Mutations in a nanobody designed against a DUF2442 domain-containing protein

Target, a DUF2442 domain-containing protein from Pseudomonadota: MFPDVIAVETLPDYCLLLTFANNEQKRFDMKPYLHATVFQPLKDPNIFNRAHVDYGTVAWSDDIDIAPETLYSLSV

Starting nanobody (numbered sequentially, not by an antibody scheme): QVQLVESGGALVQPGGSLRLSCAASGFTSPLRYIRWYRQAPGKEREWVAGMDTVFEFTSYEDSVKGRFTISRDDARNTVYLQMNSLKPEDTAVYYCNVYRRGDYWGQGTQVTVSS

Backbone model:
């Protein structure tokens, strides 16, 4: 089972700083994924900067989120 | 109305194979984060496999790696779990799960592995 995200901070250049429930802090680069239809609104920095923790993961809106296993697996 | 319906559960011999299906309806956007869970009698529901269709990767619980395969059919909005080399400890109710700001669950399908 993958740990929940408990905190998120937006960093420059579409990067997220993530804190997980297992006390790891990891960085997630969103740039390679902005071309996906679901994530295209995040190209607007005013939308990207709304990143928040919801349901143990990161969400920007009702329709835009990333699963916690994806964040944990692809963050460095 | 969002609905997930599992099917394909059966009684099967050890070493056998079975393919579970999960039909999804009522979602307003394409399914992106899809999982299978199982619950054996007297145990907590446990994660078995997951698929992230946007990031294009799959993941598996250690005890099923190499034996189970999650897949989907985009045209039918259906997710599958192919289960090979089944063991008695795989006996459980299997649940399809869609993650979208929380969990949506089906009713489950019973898999029994017994001689």
């Amino acid at each position: 089972m993958f740990p929940d995200v408990i905190a998120v901070e937006t960093l420059p250049d579409y990067c997220l700083l993530l804190t997980f429930a297992n006390n790891e802090q990891k960085r997630f680069d969103m740039k390679p994924y902005l071309h996906a239809t679901v994530f295209q609104p995040l190209k607007d920095p005013n939308i990207f900067n709304r990143a928040h923790v919801d349901y143990g993961t990161v969400a920007w809106s009702d329709d835009i989120d990333i699963a916690p296993e994806t964040l944990y697996s692809l963050s460095v | 109305q969002v609905q997930l319906v599992e099917s394909g559960g059966a009684l099967v011999q050890p070493g056998g194979s079975l393919r579970l299906s999960c039909a999804a309806s009522g979602f307003t956007s394409p399914l992106r984060y899809i999982r299978w869970y199982r619950q054996a009698p007297g145990k907590e529901r446990e994660w078995v496999a997951g698929m992230d269709t946007v990031f294009e990767f799959t993941s598996y619980e250690d005890s099923v790696k190499g034996r189970f395969t999650i897949s989907r059919d985009d045209a039918r909005n259906t997710v599958y779990l192919q289960m090979n080399s089944l063991k008695p400890e795989d006996t459980a109710v299997y649940y399809c799960n869609v993650y979208r700001r929380g969990d949506y669950w089906g009713q489950g399908t019973q898999v029994t592995v017994s001689s």

All structures and changes in binding were predicted by computer, and none was measured experimentally.

Round 1. The binder received F55M in CDR2 and G102A in CDR3. F55 had rested against target F28, Y33, F39, I66, T70 and L74, while G102 only grazed target Y55. Computed binding was essentially unchanged, and the starting design remained the template. M55 kept all those partners except L74, and A102 made no lasting contact. Binder Y33 gained a hydrogen bond to target D65, while binder Y99 lost its packing with target A67 and P68. A flexible, nonpolar methionine appeared able to replace the ring on this largely hydrophobic patch.

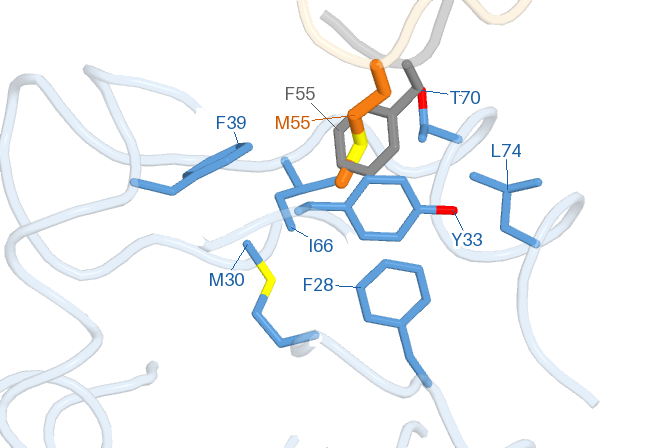
F55M, with the old side chain in gray, the new one in orange, and target residues including F28, Y33, F39 and I66 in blue. These views use one predicted model apiece and draw its polar contacts as dashes; the text counts only contacts that most of the models share.

Round 2. F57Y and S59T were made together in CDR2, where F57 had lain against target T70, S73 and L74, and S59 had brushed target F2. The pair came out level in the prediction and was not kept. Y57 hydrogen-bonded to S73 but left T70, T59 packed against F2, and binder Y99 lost contact with target A67. These gains and losses may have cancelled.

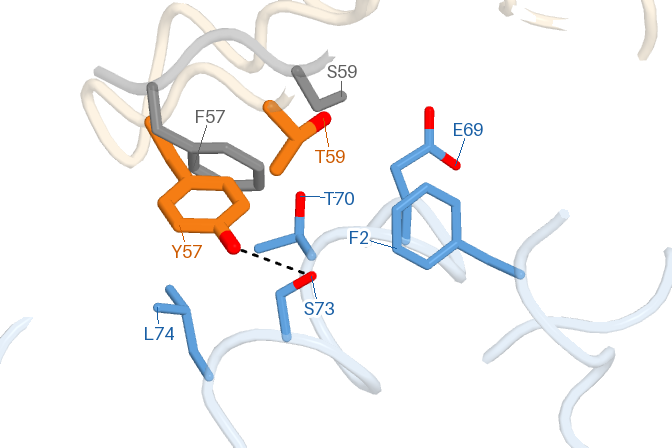
F57Y and S59T with target F2, E69, T70, S73 and L74.

Round 3. D52I replaced a CDR2 aspartate that had touched target T70 and hydrogen-bonded to it. The predicted effect was negative, so the template stood. The mutant could not be placed reliably on the target, leaving its contacts unknown. An isoleucine side chain cannot form hydrogen bonds, which may explain the decline.

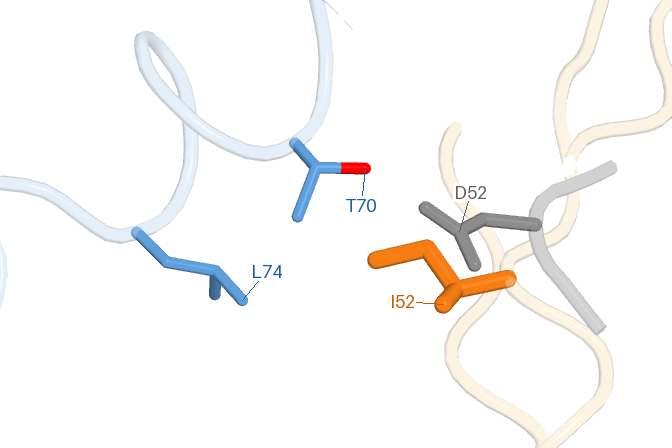
D52I with target T70 and L74.

Round 4. D52E in CDR2 was paired with R100H in CDR3. D52 had bonded to target T70, and R100 had formed a salt bridge with target D63. Computed binding went down, and both mutations were dropped. No dependable model of the complex emerged. Glutamate keeps the charge but may reach too far for the T70 bond, although its effect could not be separated from that of R100H.

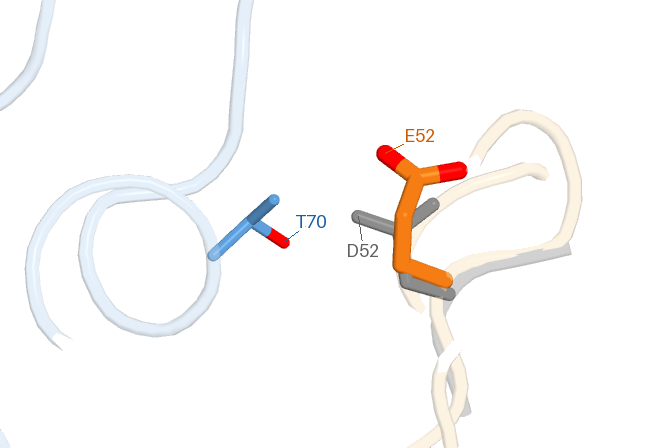
D52E beside target T70.

Round 5. R35H changed the CDR1 arginine that had formed a salt bridge with target E69. The variant was inferior by the score and was set aside. Its position on the target was uncertain, but histidine, being shorter and mostly uncharged, would probably pair poorly with that glutamate.

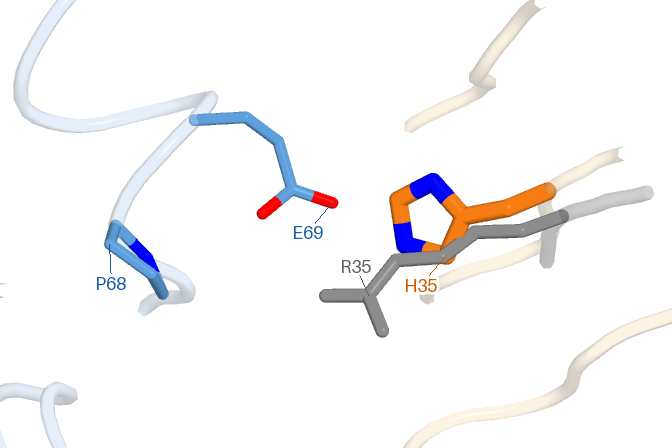
R35H with target P68 and E69.

Round 6. Y99L was made in CDR3, where the tyrosine had hydrogen-bonded to the backbone of target Y55 and contacted target T57, A67 and P68. The modelled interaction held steady, and the template kept Y99. Leucine packed against Y55 and A67, suggesting that nonpolar contact could make up for the missing hydrogen bond.

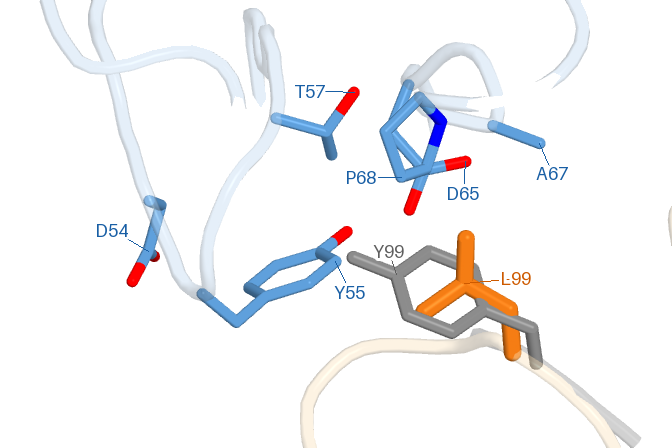
Y99L with target residues including Y55, T57, A67 and P68.

Round 7. V54L enlarged a CDR2 residue that had sat against target V38 and F39. The predicted effect was neutral, and valine was retained. Leucine touched the same two residues, so its extra carbon apparently found nothing further to engage.

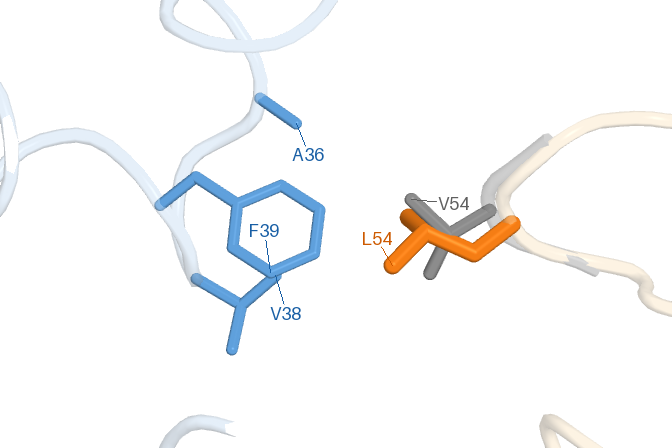
V54L with target A36, V38 and F39.

Round 8. D52Y and F55L were combined in CDR2, replacing the aspartate bonded to target T70 and the phenylalanine on the hydrophobic patch around target Y33 and F39. This design came out behind in the prediction and was discarded. It yielded no trustworthy binding geometry. Neither mutation was isolated, but all three variants lacking D52 had fallen back, consistent with a need for a short polar side chain there.

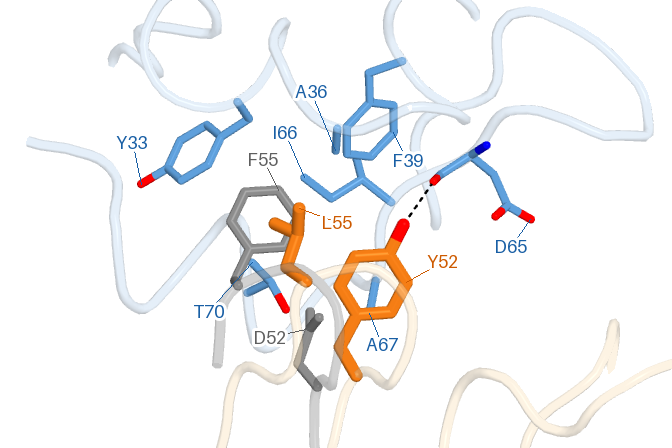
D52Y and F55L with target residues including Y33, F39, I66 and T70.

Round 9. Y33D replaced the binder's CDR1 tyrosine, which had hydrogen-bonded to the backbone of target D65 and leaned on target A67. The modelled interaction got weaker, and the template was unchanged. The new contacts could not be assigned with confidence. Removing the ring and placing a negative charge near the acidic D65 could both have been unfavorable.

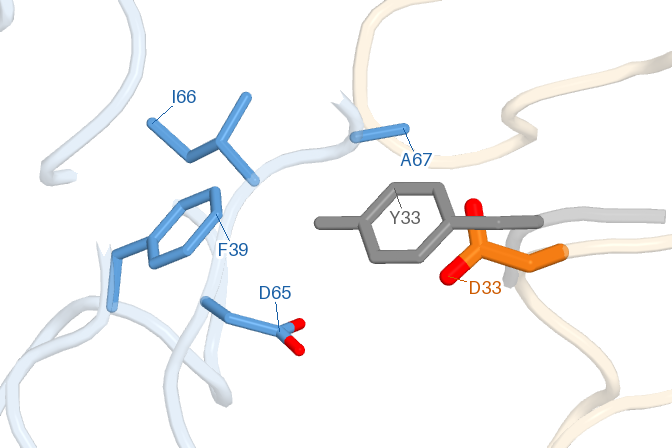
Binder mutation Y33D with target F39, D65, I66 and A67.

Round 10. F55L and S59Y were introduced in CDR2. F55 had covered target F28, Y33, F39, I66, T70 and L74, whereas S59 scarcely reached target F2. Computed binding went up sharply, and the double mutant became the template. L55 kept only target Y33 and F39, but Y59 packed against target E69, T70 and S73 and hydrogen-bonded to T70. Binder W47 gained packing and a hydrogen bond with target E69, and binder D52 reached target A67. Meanwhile, binder F57 lost target T70, and binder Y99 lost target A67 and P68. The tyrosine probably helped by spanning a gap to the target helix carrying E69, T70 and S73, though this round alone could not divide the credit.

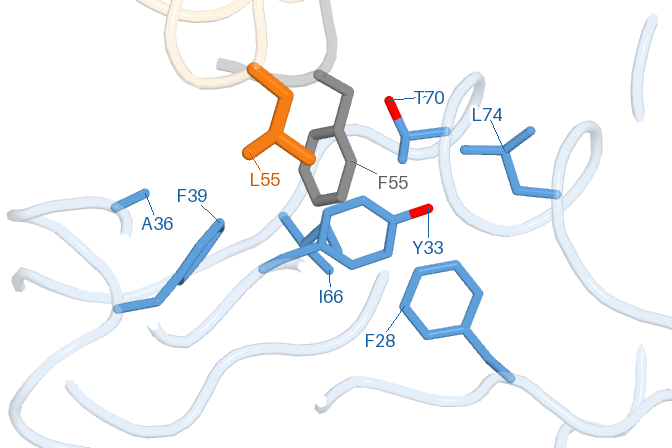
F55L with target residues including F28, Y33, F39 and I66.

Round 11. R101Y altered a CDR3 arginine that lay against target D62 in the new template. The predicted effect was negative, and arginine stayed. Y101 still touched D62 and added hydrogen bonds to the backbone of target D62 and D63, so the contacts did not explain the result. Losing a positive charge beside these acidic residues was one possible cause.

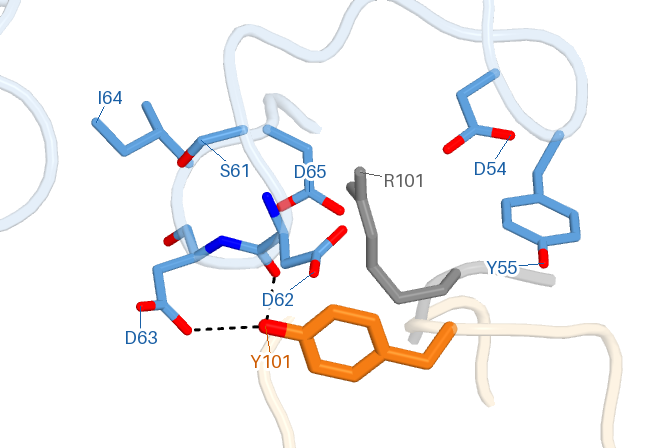
R101Y with target residues including D54, Y55, D62 and D63.

Round 12. R100L changed the neighboring CDR3 arginine, which had no persistent target contact in this template. The variant was about equal by the score and was not adopted. Leucine likewise found no stable partner, suggesting that the position now contributed little.

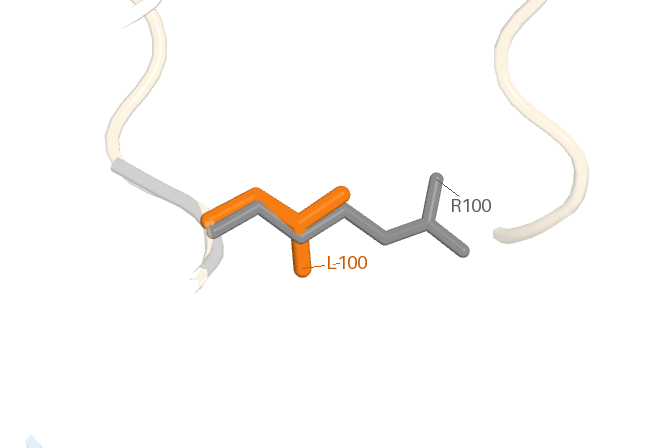
R100L, with no target residue near enough to be shown.

Round 13. R35K in CDR1 accompanied F57L in CDR2. R35 had been salt-bridged to target E69, and F57 had rested on target Y33 and L74. The modelled interaction got much weaker, and neither mutation was carried forward. K35 preserved the salt bridge, but L57 only skimmed target T70 and L74. Packing was also lost between binder W47 and target E69, and between binder D52 and target A67. The smaller side chain at 57, the loss of arginine's broad charged group, or both may have loosened the fit.

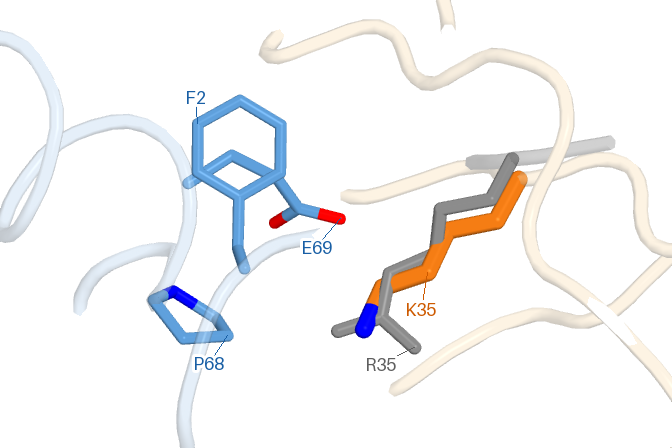
R35K with target F2, P68 and E69.

Round 14. Y99H replaced the CDR3 tyrosine, which by now hydrogen-bonded to the backbone of target D54 and touched target Y55 and T57. The mutant came out ahead in the prediction and became the template. H99 packed against target Y55 and P68 without that hydrogen bond. A smaller residue may have settled more easily there, although the neutral Y99L result in round 6 suggested that any such benefit depended on the surrounding interface.

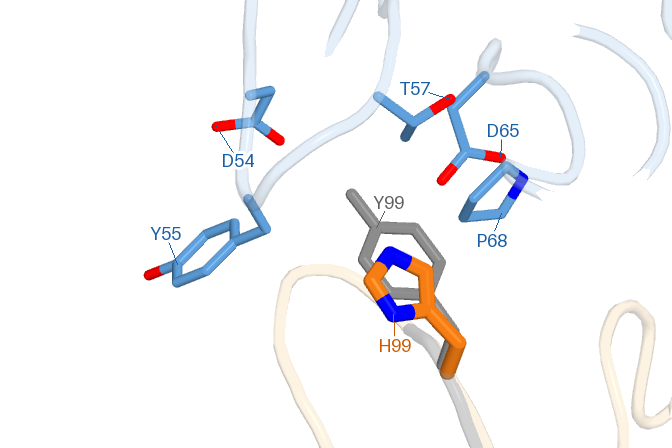
Y99H with target D54, Y55, T57, D65 and P68.

Round 15. G102K added a long, charged side chain to CDR3, where glycine had made only glancing contact with target Y55. Computed binding went down, so glycine was retained. K102 packed against Y55, while binder R101 ceased to do so. The lysine may have displaced a more useful contact or restricted a loop that benefited from glycine's flexibility.

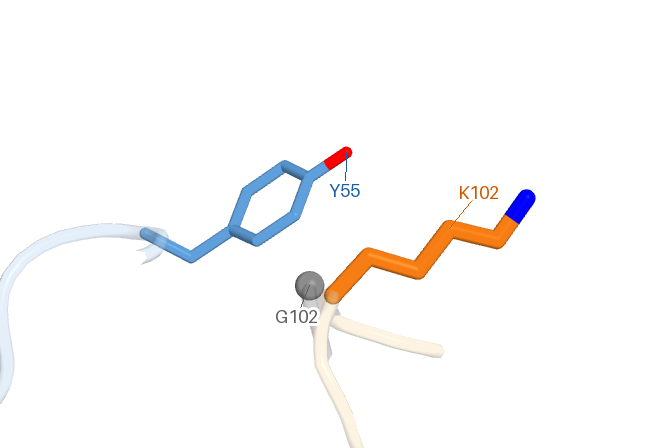
G102K beside target Y55.

Round 16. R35S in CDR1 was combined with G102R in CDR3. R35 had both packed and formed a salt bridge with target E69, and G102 had hardly touched target Y55. The design was far inferior by the score and was rejected. S35 made only marginal contact with E69, and R102 took the place of binder R101 against Y55. The missing salt bridge probably added to the kind of penalty seen with G102K, but the two effects were not separated.

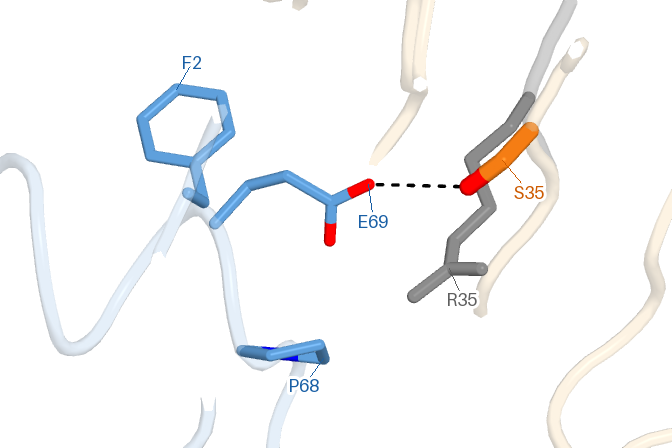
R35S with target F2, P68 and E69.

Round 17. Y33H was made in the binder's CDR1, where the tyrosine had lain across target D65, I66 and A67 and hydrogen-bonded to the D65 backbone. The predicted effect was strongly negative, and the template stood. H33 instead touched target A67 and P68 and hydrogen-bonded to target E69. Binder R35 lost its packing with E69, while binder H99 gained a hydrogen bond to the backbone of target Y55. Together with Y33D, this suggested that tyrosine's full length was needed to reach D65.

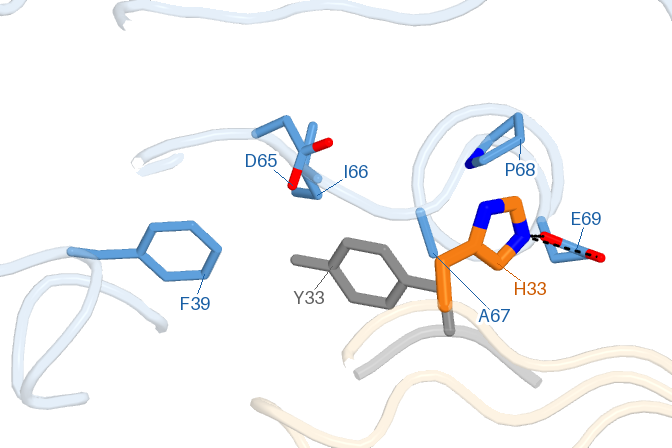
Binder mutation Y33H with target residues including D65, I66, A67, P68 and E69.

Round 18. H99L exchanged the CDR3 histidine that had sat against target Y55 and P68. The modelled interaction got stronger, and L99 entered the template. Its partners were the same, so the contacts alone did not account for the gain. Leucine may have offered a better nonpolar match to the tyrosine and proline rings. Since it had brought no advantage over tyrosine in round 6, its value seemed to depend on the CDR2 mutations of round 10.

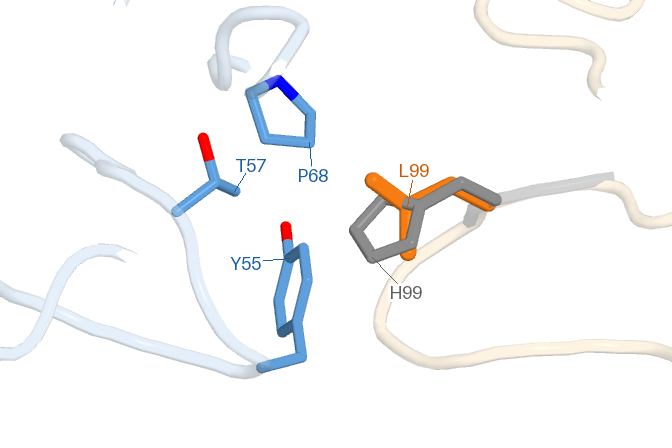
H99L with target Y55, T57 and P68.

Round 19. Y59S restored the original CDR2 serine in place of the tyrosine that had contacted target E69, T70 and S73 and hydrogen-bonded to T70. The variant came out far behind in the prediction, and Y59 was kept. S59 barely reached E69 and S73, binder W47 lost its hydrogen bond to target E69, and binder D52 lost target A67. Binder F57 left target Y33 for T70 and S73. This single reversion supported S59Y as the main source of the gain in round 10, probably through both its own contacts and its influence on neighboring ones.

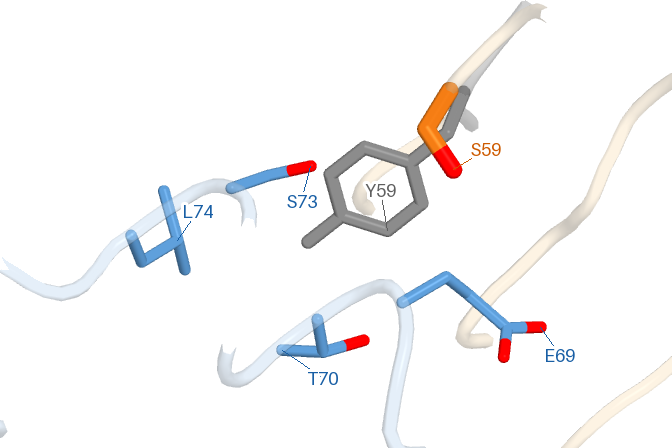
Y59S with target E69, T70, S73 and L74.

The best design carried F55L, S59Y and Y99L. Its computed binding was far above that of the starting nanobody, and its interface was predicted with confidence.

Final sequence: QVQLVESGGALVQPGGSLRLSCAASGFTSPLRYIRWYRQAPGKEREWVAGMDTVLEFTYYEDSVKGRFTISRDDARNTVYLQMNSLKPEDTAVYYCNVLRRGDYWGQGTQVTVSS

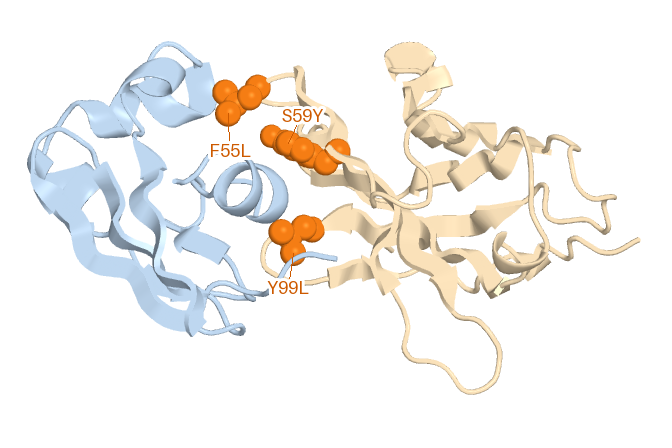
The final complex, with the target in pale blue, the binder in pale orange, and side chains that differ from the start as orange spheres.

Overall, the predictions favored a binder that engaged the target closely from D65 to S73. The clearest gain was tied to tyrosine at binder position 59, lying along target E69, T70 and S73, with framework W47 contacting target F2 and E69. The other preferred binder residues were Y33, reaching the target D65 backbone, R35, pairing with target E69, and the short, polar D52, bonding to target T70. With the round 10 mutations in place, leucine was favored at binder position 99 against target Y55 and P68, as were R101 beside target D62 and glycine at 102.

Hydrophobic residues at binder positions 54, 55 and 57 covered target Y33, V38, F39 and L74 and tolerated some variation, though an aromatic ring at 57 appeared the safer choice. Binder position 100 seemed to matter little. The predictions argued against shortening binder residues 33, 35 or 59, replacing D52 with a larger or nonpolar residue, removing the charge at 101, or adding a long basic side chain at 102, even where such a mutation created new contacts.